Researcher: The target is subunit F of the Na(+)-translocating NADH-quinone reductase, possibly just one domain, and the binder is a nanobody.

Target sequence: MEFTEEELHYMAMNFIGEELQKMGFEFLAVNSKLKKHPQFVTYKKNEKNIFVLVQASLPPDDYTRLPAIASKMVAHAREQDARVWFAGVGITHADDLSRKPVKGEAYKLLFNGFNFLS

Starting nanobody: EVQLVESGGGVVQPGGSLRLSCAASGFSLRFATMYWYRQAAGIERELIASIAFPDYTDYVKSVKGRFTISRDNSENTMYLQMNSLRAEDTGLYYCAKLVDPNIMPPPSELEGKLYWGQGTLVTVSS

Predicted complex (target, then binder):
């Protein structure tokens, strides 16, 4: 049974949300709907707010590839004196990283760190 | 550090209701994958319910329709509402958190990849 696009999106957001919290960020916004960007707006005292774009990808797609809306988001964030980070998350079957994940079976999330777009 | 503290257990008659709480600290429940397990005397621990971001829930057949897992992110607390309780629901109830959010283990290995609470006792007796 395959995961839906929404489920994959939420899995990626869940992972990145926990990562951002570990880094000491608080959240001004969490936008979980597909097509609603940015997925997170973060706050940390004495730092610029960060608009965080999160994108889930399946094999064989490149999970580090910047989303099409990256440049628009950078322009938007600049108007609000905020930074933009991108978090690309690959989601795979645990047994074979070239396979898509299957509901009820082990899976892994791949993440090569945030890409700082501004 | 991750800590999970269950409460709300007690003695209840068949057909009654109880609400269990799991107070979490050291992490935010909002983005965690969380579980309720129970263990009757002499039996292996049993997964009974799960919740994951944003509010996906799942239940084993024996409790589906009677139990409801939920959470309150502002209180960082997960709940298990138990209705229509039966004698076979008697046991020690544990909440648990998936240790590594980027690796979902196979079901047979899941128990070894969780942080555990200490449990709260539920006794269903007439």

Where do they meet?

Modeller: The target's site includes a helical face bearing Y10, N14, F15 and E18, strand residues F27, V30 and F40, and a strand from A106 to L109. Numbering is sequential along each chain, with no antibody scheme. All structures and effects on binding are predicted, with nothing measured. Each step mutates the template, meaning the best design so far.

Researcher: Is binding lower or higher after P101W?

Modeller: Lower, by prediction. In the binder's CDR3, proline rests against target F15 and E18. Tryptophan trades E18 for N14, while binder Y56 loses target E7 and Y10, suggesting that the bulky ring disturbs the wider fit.

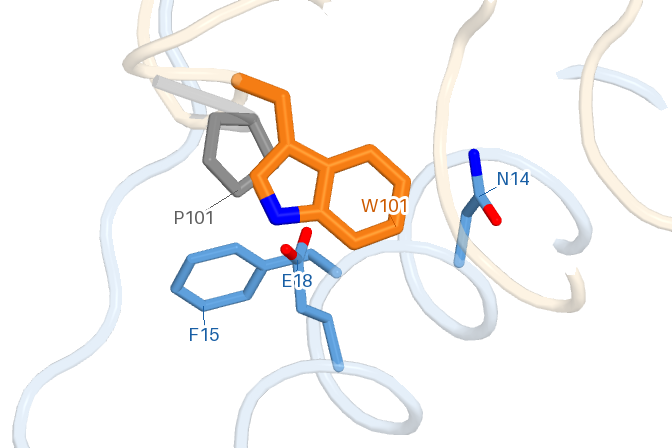
P101W, with the old side chain gray, the new one orange, and target N14, F15 and E18 blue. Dashes in these pictures mark polar contacts in a single prediction; some don't hold up in repeat predictions, and the text doesn't count them.

Researcher: Does N102W render the binder less effective?

Modeller: Yes, it is predicted to bind less effectively. This CDR3 residue keeps its backbone hydrogen bond with target L109 and its contact with F15, but stops packing against L109. Binder Y56 also loses target E7. Tryptophan may be too large here.

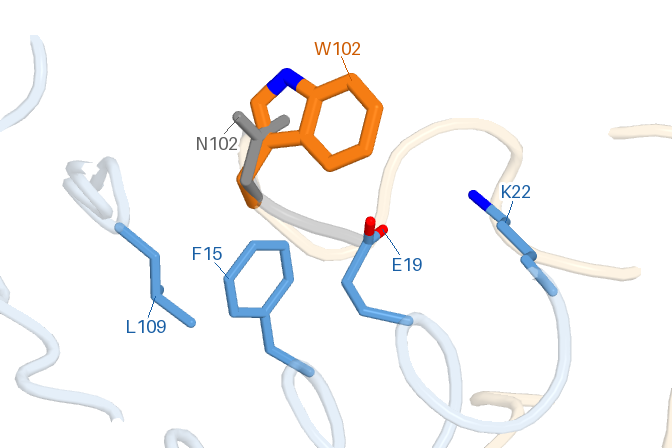
N102W beside target F15, E19, K22 and L109.

Researcher: Characterise the binding outcome of P105I.

Modeller: Greatly impaired binding is predicted. Isoleucine packs against target A106, which this CDR3 proline only grazes, while binder Y56 loses target E7. Proline's ring restricts the backbone, which may matter more than added contact.

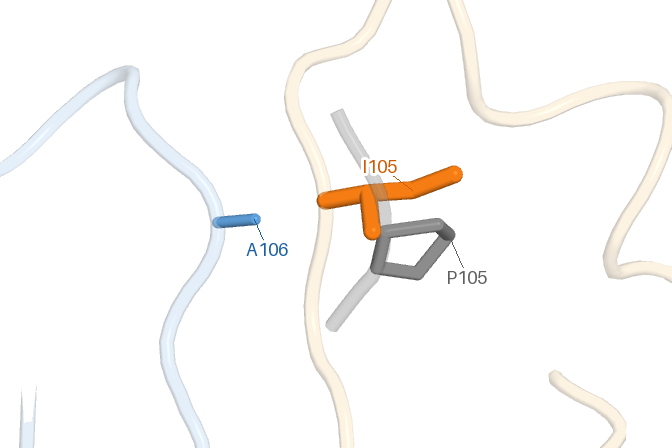
P105I beside target A106.

Researcher: Does R30E make the binder stickier?

Modeller: No, about equally sticky in the model. This CDR1 residue's contact with target V30 fades, and binder Y56 loses target E7. Tolerance of a reversed charge suggests that arginine's charge contributes little.

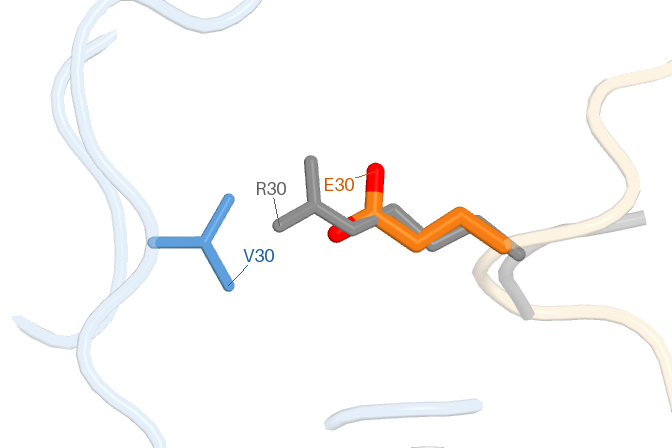
R30E beside target V30.

Researcher: If we make F31N, do we lose affinity?

Modeller: Yes, predicted affinity falls sharply. In CDR1, phenylalanine lies against target N14, G17, F27, V30 and F40, with a backbone hydrogen bond to N14. The variant cannot be placed reliably, so its contacts are unknown, but a polar amide probably suits this largely nonpolar patch poorly.

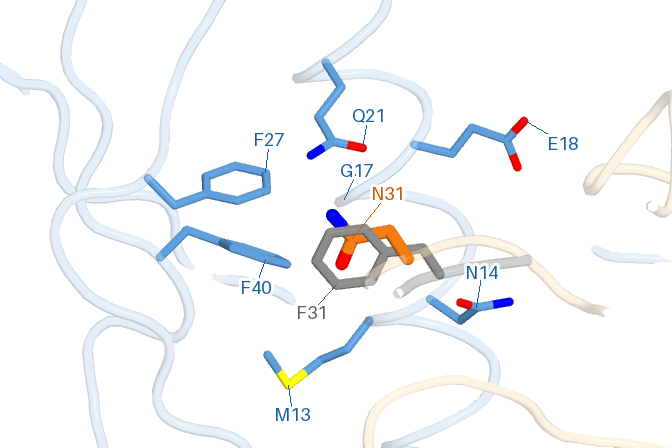
F31N among target residues including N14, G17, F27 and F40.

Researcher: Is binding lower or higher after N102D?

Modeller: Neither; it is computed to be essentially the same. Aspartate, similar in size to asparagine, retains target F15 and the backbone bond with L109. Packing against L109 goes, as do binder Y56's contacts with target E7 and Y10, at no apparent cost.

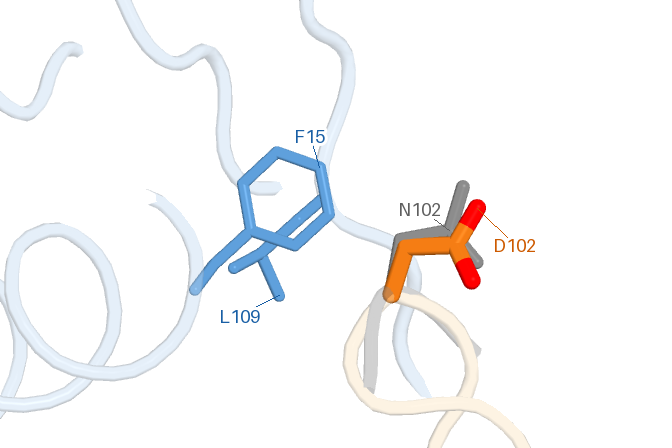
N102D beside target F15 and L109.

Researcher: Does N102A render the binder less effective?

Modeller: No, it is predicted to bind more effectively, and N102A joins the template. Alanine also gives up packing against target L109 while keeping the backbone bond and the F15 contact. Tryptophan and aspartate do likewise, so contacts alone don't explain the gain. Perhaps a small side chain lets the backbones pair more comfortably.

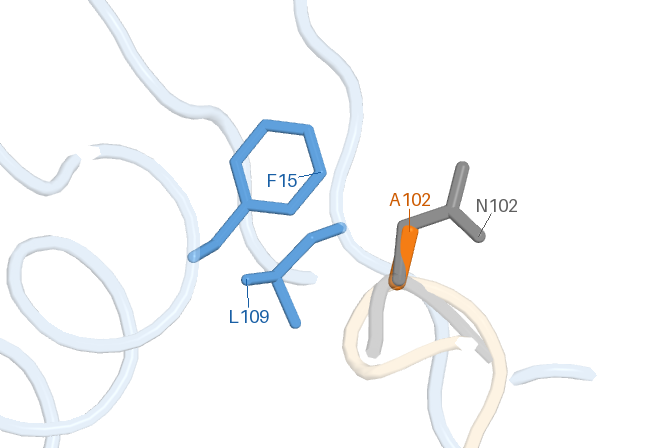
N102A beside target F15 and L109.

Researcher: Characterise the binding outcome of P107G.

Modeller: Severely impaired binding is expected. This CDR3 proline only brushes target G104, yet the glycine variant has no dependable bound arrangement. Glycine's flexibility may undo a loop shape that proline supports.

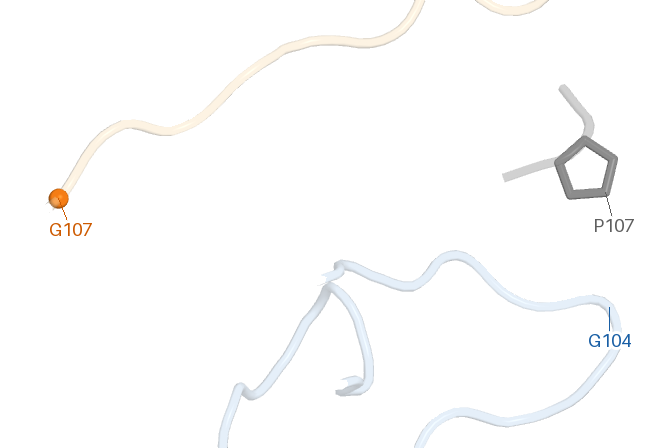
P107G laid onto the template's pose, near target G104.

Researcher: Does P105V make the binder stickier?

Modeller: No, less sticky, by prediction. Valine skims target A106 much as proline does, but neighbouring binder P106 loses its packing there. As with isoleucine, a branched nonpolar side chain seems unable to replace proline's backbone constraint.

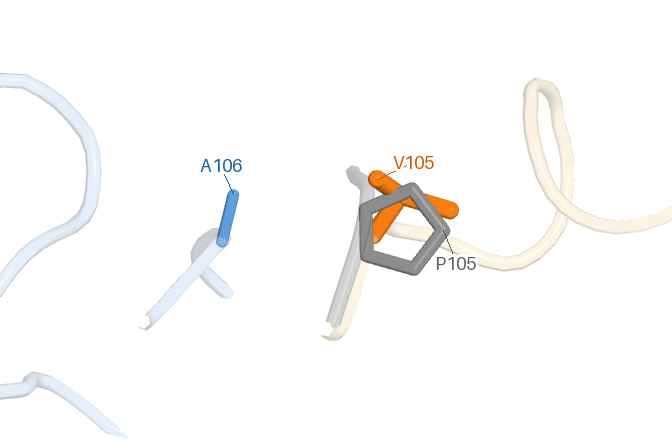
P105V beside target A106.

Researcher: If we make T33I, do we lose affinity?

Modeller: No, modelled affinity is about the same. Either side chain at this CDR1 position makes only glancing contact with target N14. Binder P101 loses target F15 without evident penalty, and threonine's hydroxyl appears dispensable in this template.

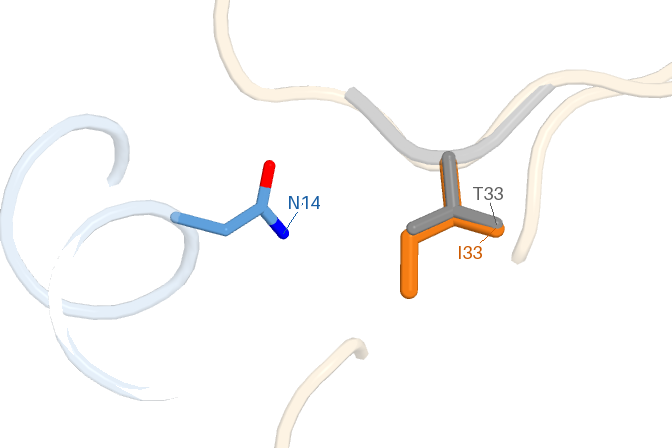
T33I beside target N14.

Researcher: Is binding lower or higher after F53I?

Modeller: Lower in the model. The CDR2 phenylalanine spans target Y10, M13, N14, V30 and S32, whereas isoleucine reaches only N14. Binder F31 also loses its backbone bond to target N14. A broad ring seems better able to bridge the helix and the adjacent strand.

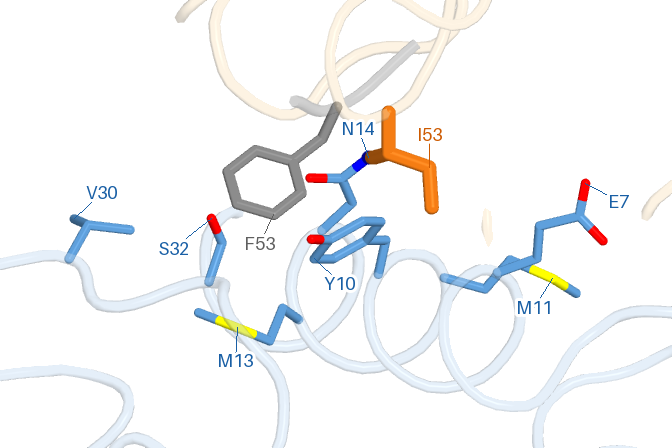
F53I among target residues including Y10, M13, N14, V30 and S32.

Researcher: Does F31S render the binder less effective?

Modeller: Yes, far less effective binding is predicted. In this template, phenylalanine contacts target G17, E18, F27, V30 and F40. Serine keeps the backbone bond to N14 but packs only against N14 and G17. Binder T33 gains a hydrogen bond to target N14, and binder P106 loses target A106. The new bond apparently cannot offset the lost nonpolar packing.

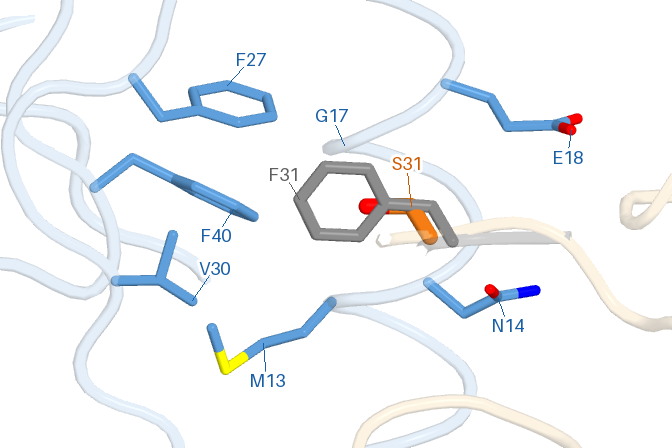
F31S among target residues including N14, G17, F27, V30 and F40.

Researcher: Characterise the binding outcome of P101R.

Modeller: Computed binding is greatly impaired. Arginine keeps target F15 and E18, adds N14 and forms a salt bridge with E18, so the contacts don't account for the drop. Since tryptophan also fares poorly, proline's compact, constrained shape may be what counts.

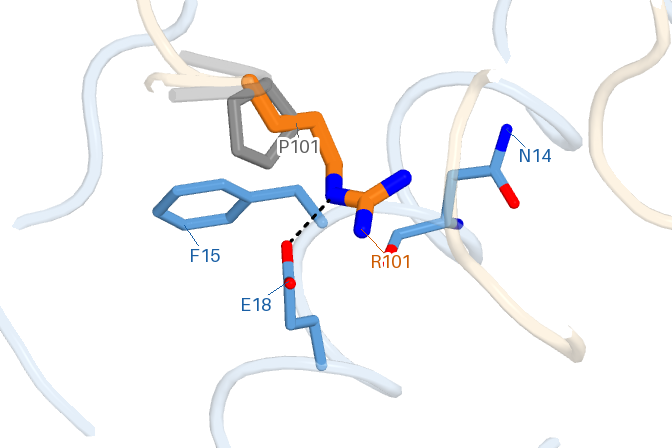
P101R beside target N14, F15 and E18.

Researcher: Does F31I make the binder stickier?

Modeller: Yes, stickier by prediction, so F31I joins N102A in the template. Isoleucine retains target G17, E18 and F27 and the backbone bond to N14, while releasing V30 and F40. Target N14 gains a hydrogen bond from binder T33 and packing from P101, but loses F53. Binder P106 loses target A106.

Serine also brings the T33 bond, so that alone is insufficient. Isoleucine may work by staying nonpolar and reaching target F27 while letting its neighbours settle around N14.

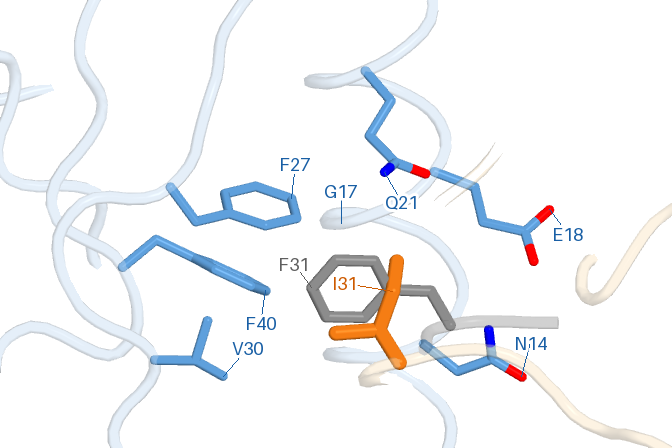
F31I among target residues including N14, G17, E18 and F27.

Researcher: If we make A52M, do we lose affinity?

Modeller: No, predicted affinity is essentially kept. Neither alanine nor methionine at this CDR2 position touches the target consistently, which probably explains the indifference. The template keeps alanine.

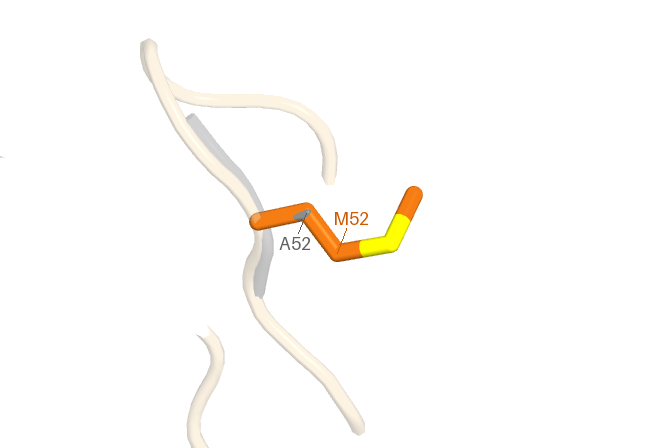
A52M, with no target residue close enough to be drawn.

Researcher: Is binding lower or higher after P105N?

Modeller: Much lower, as modelled. Proline's light touch on target A106 gives way to a complex too uncertain to interpret. Polar and nonpolar replacements both do poorly here, again suggesting a role in shaping CDR3.

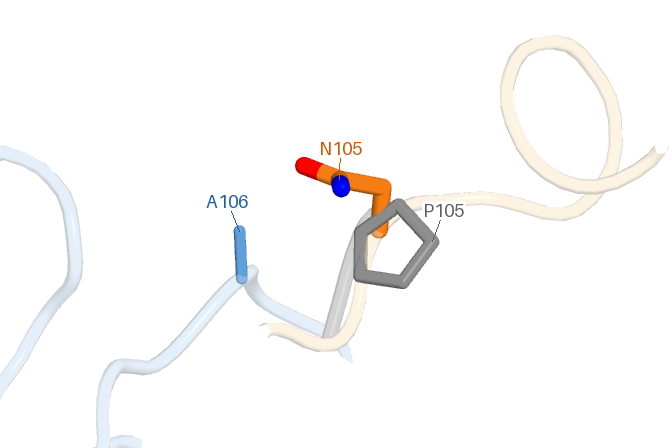
P105N beside target A106.

Researcher: Which design is best overall?

Modeller: F31I+N102A, which is predicted to bind far better than the start and has a confidently modelled interface.

Its sequence: EVQLVESGGGVVQPGGSLRLSCAASGFSLRIATMYWYRQAAGIERELIASIAFPDYTDYVKSVKGRFTISRDNSENTMYLQMNSLRAEDTGLYYCAKLVDPAIMPPPSELEGKLYWGQGTLVTVSS

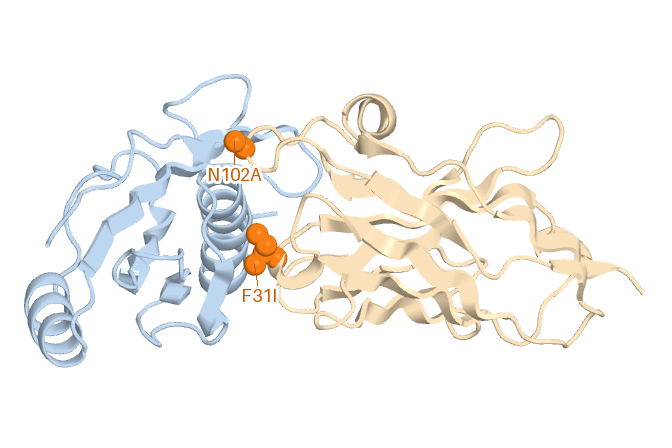
The whole final complex, with the target pale blue, the binder pale orange and the F31I+N102A side chains as orange spheres.

Researcher: What does this target want from a binder?

Modeller: The predictions favor nonpolar packing around the target helix and backbone pairing along its strand. At binder position 31, they prefer isoleucine to phenylalanine against target G17, E18 and F27. At 53, they prefer the aromatic ring, spread over target Y10, M13, V30 and S32. At 102, they favor small alanine beside target F15, its backbone bonded to L109.

The best model also pairs binder M104's backbone with target Y107, joins binder K97 to target E18 by a salt bridge, and sets binder P54 and Y56 against target Y10, though no step varies these residues.

The predictions favor keeping binder prolines 101, 105 and 107, even where they hardly meet the target. The changes tried at 30, 33 and 52 matter little. They argue against small polar residues at 31, tryptophan's bulk at 102, and giving up one of those prolines for extra contact.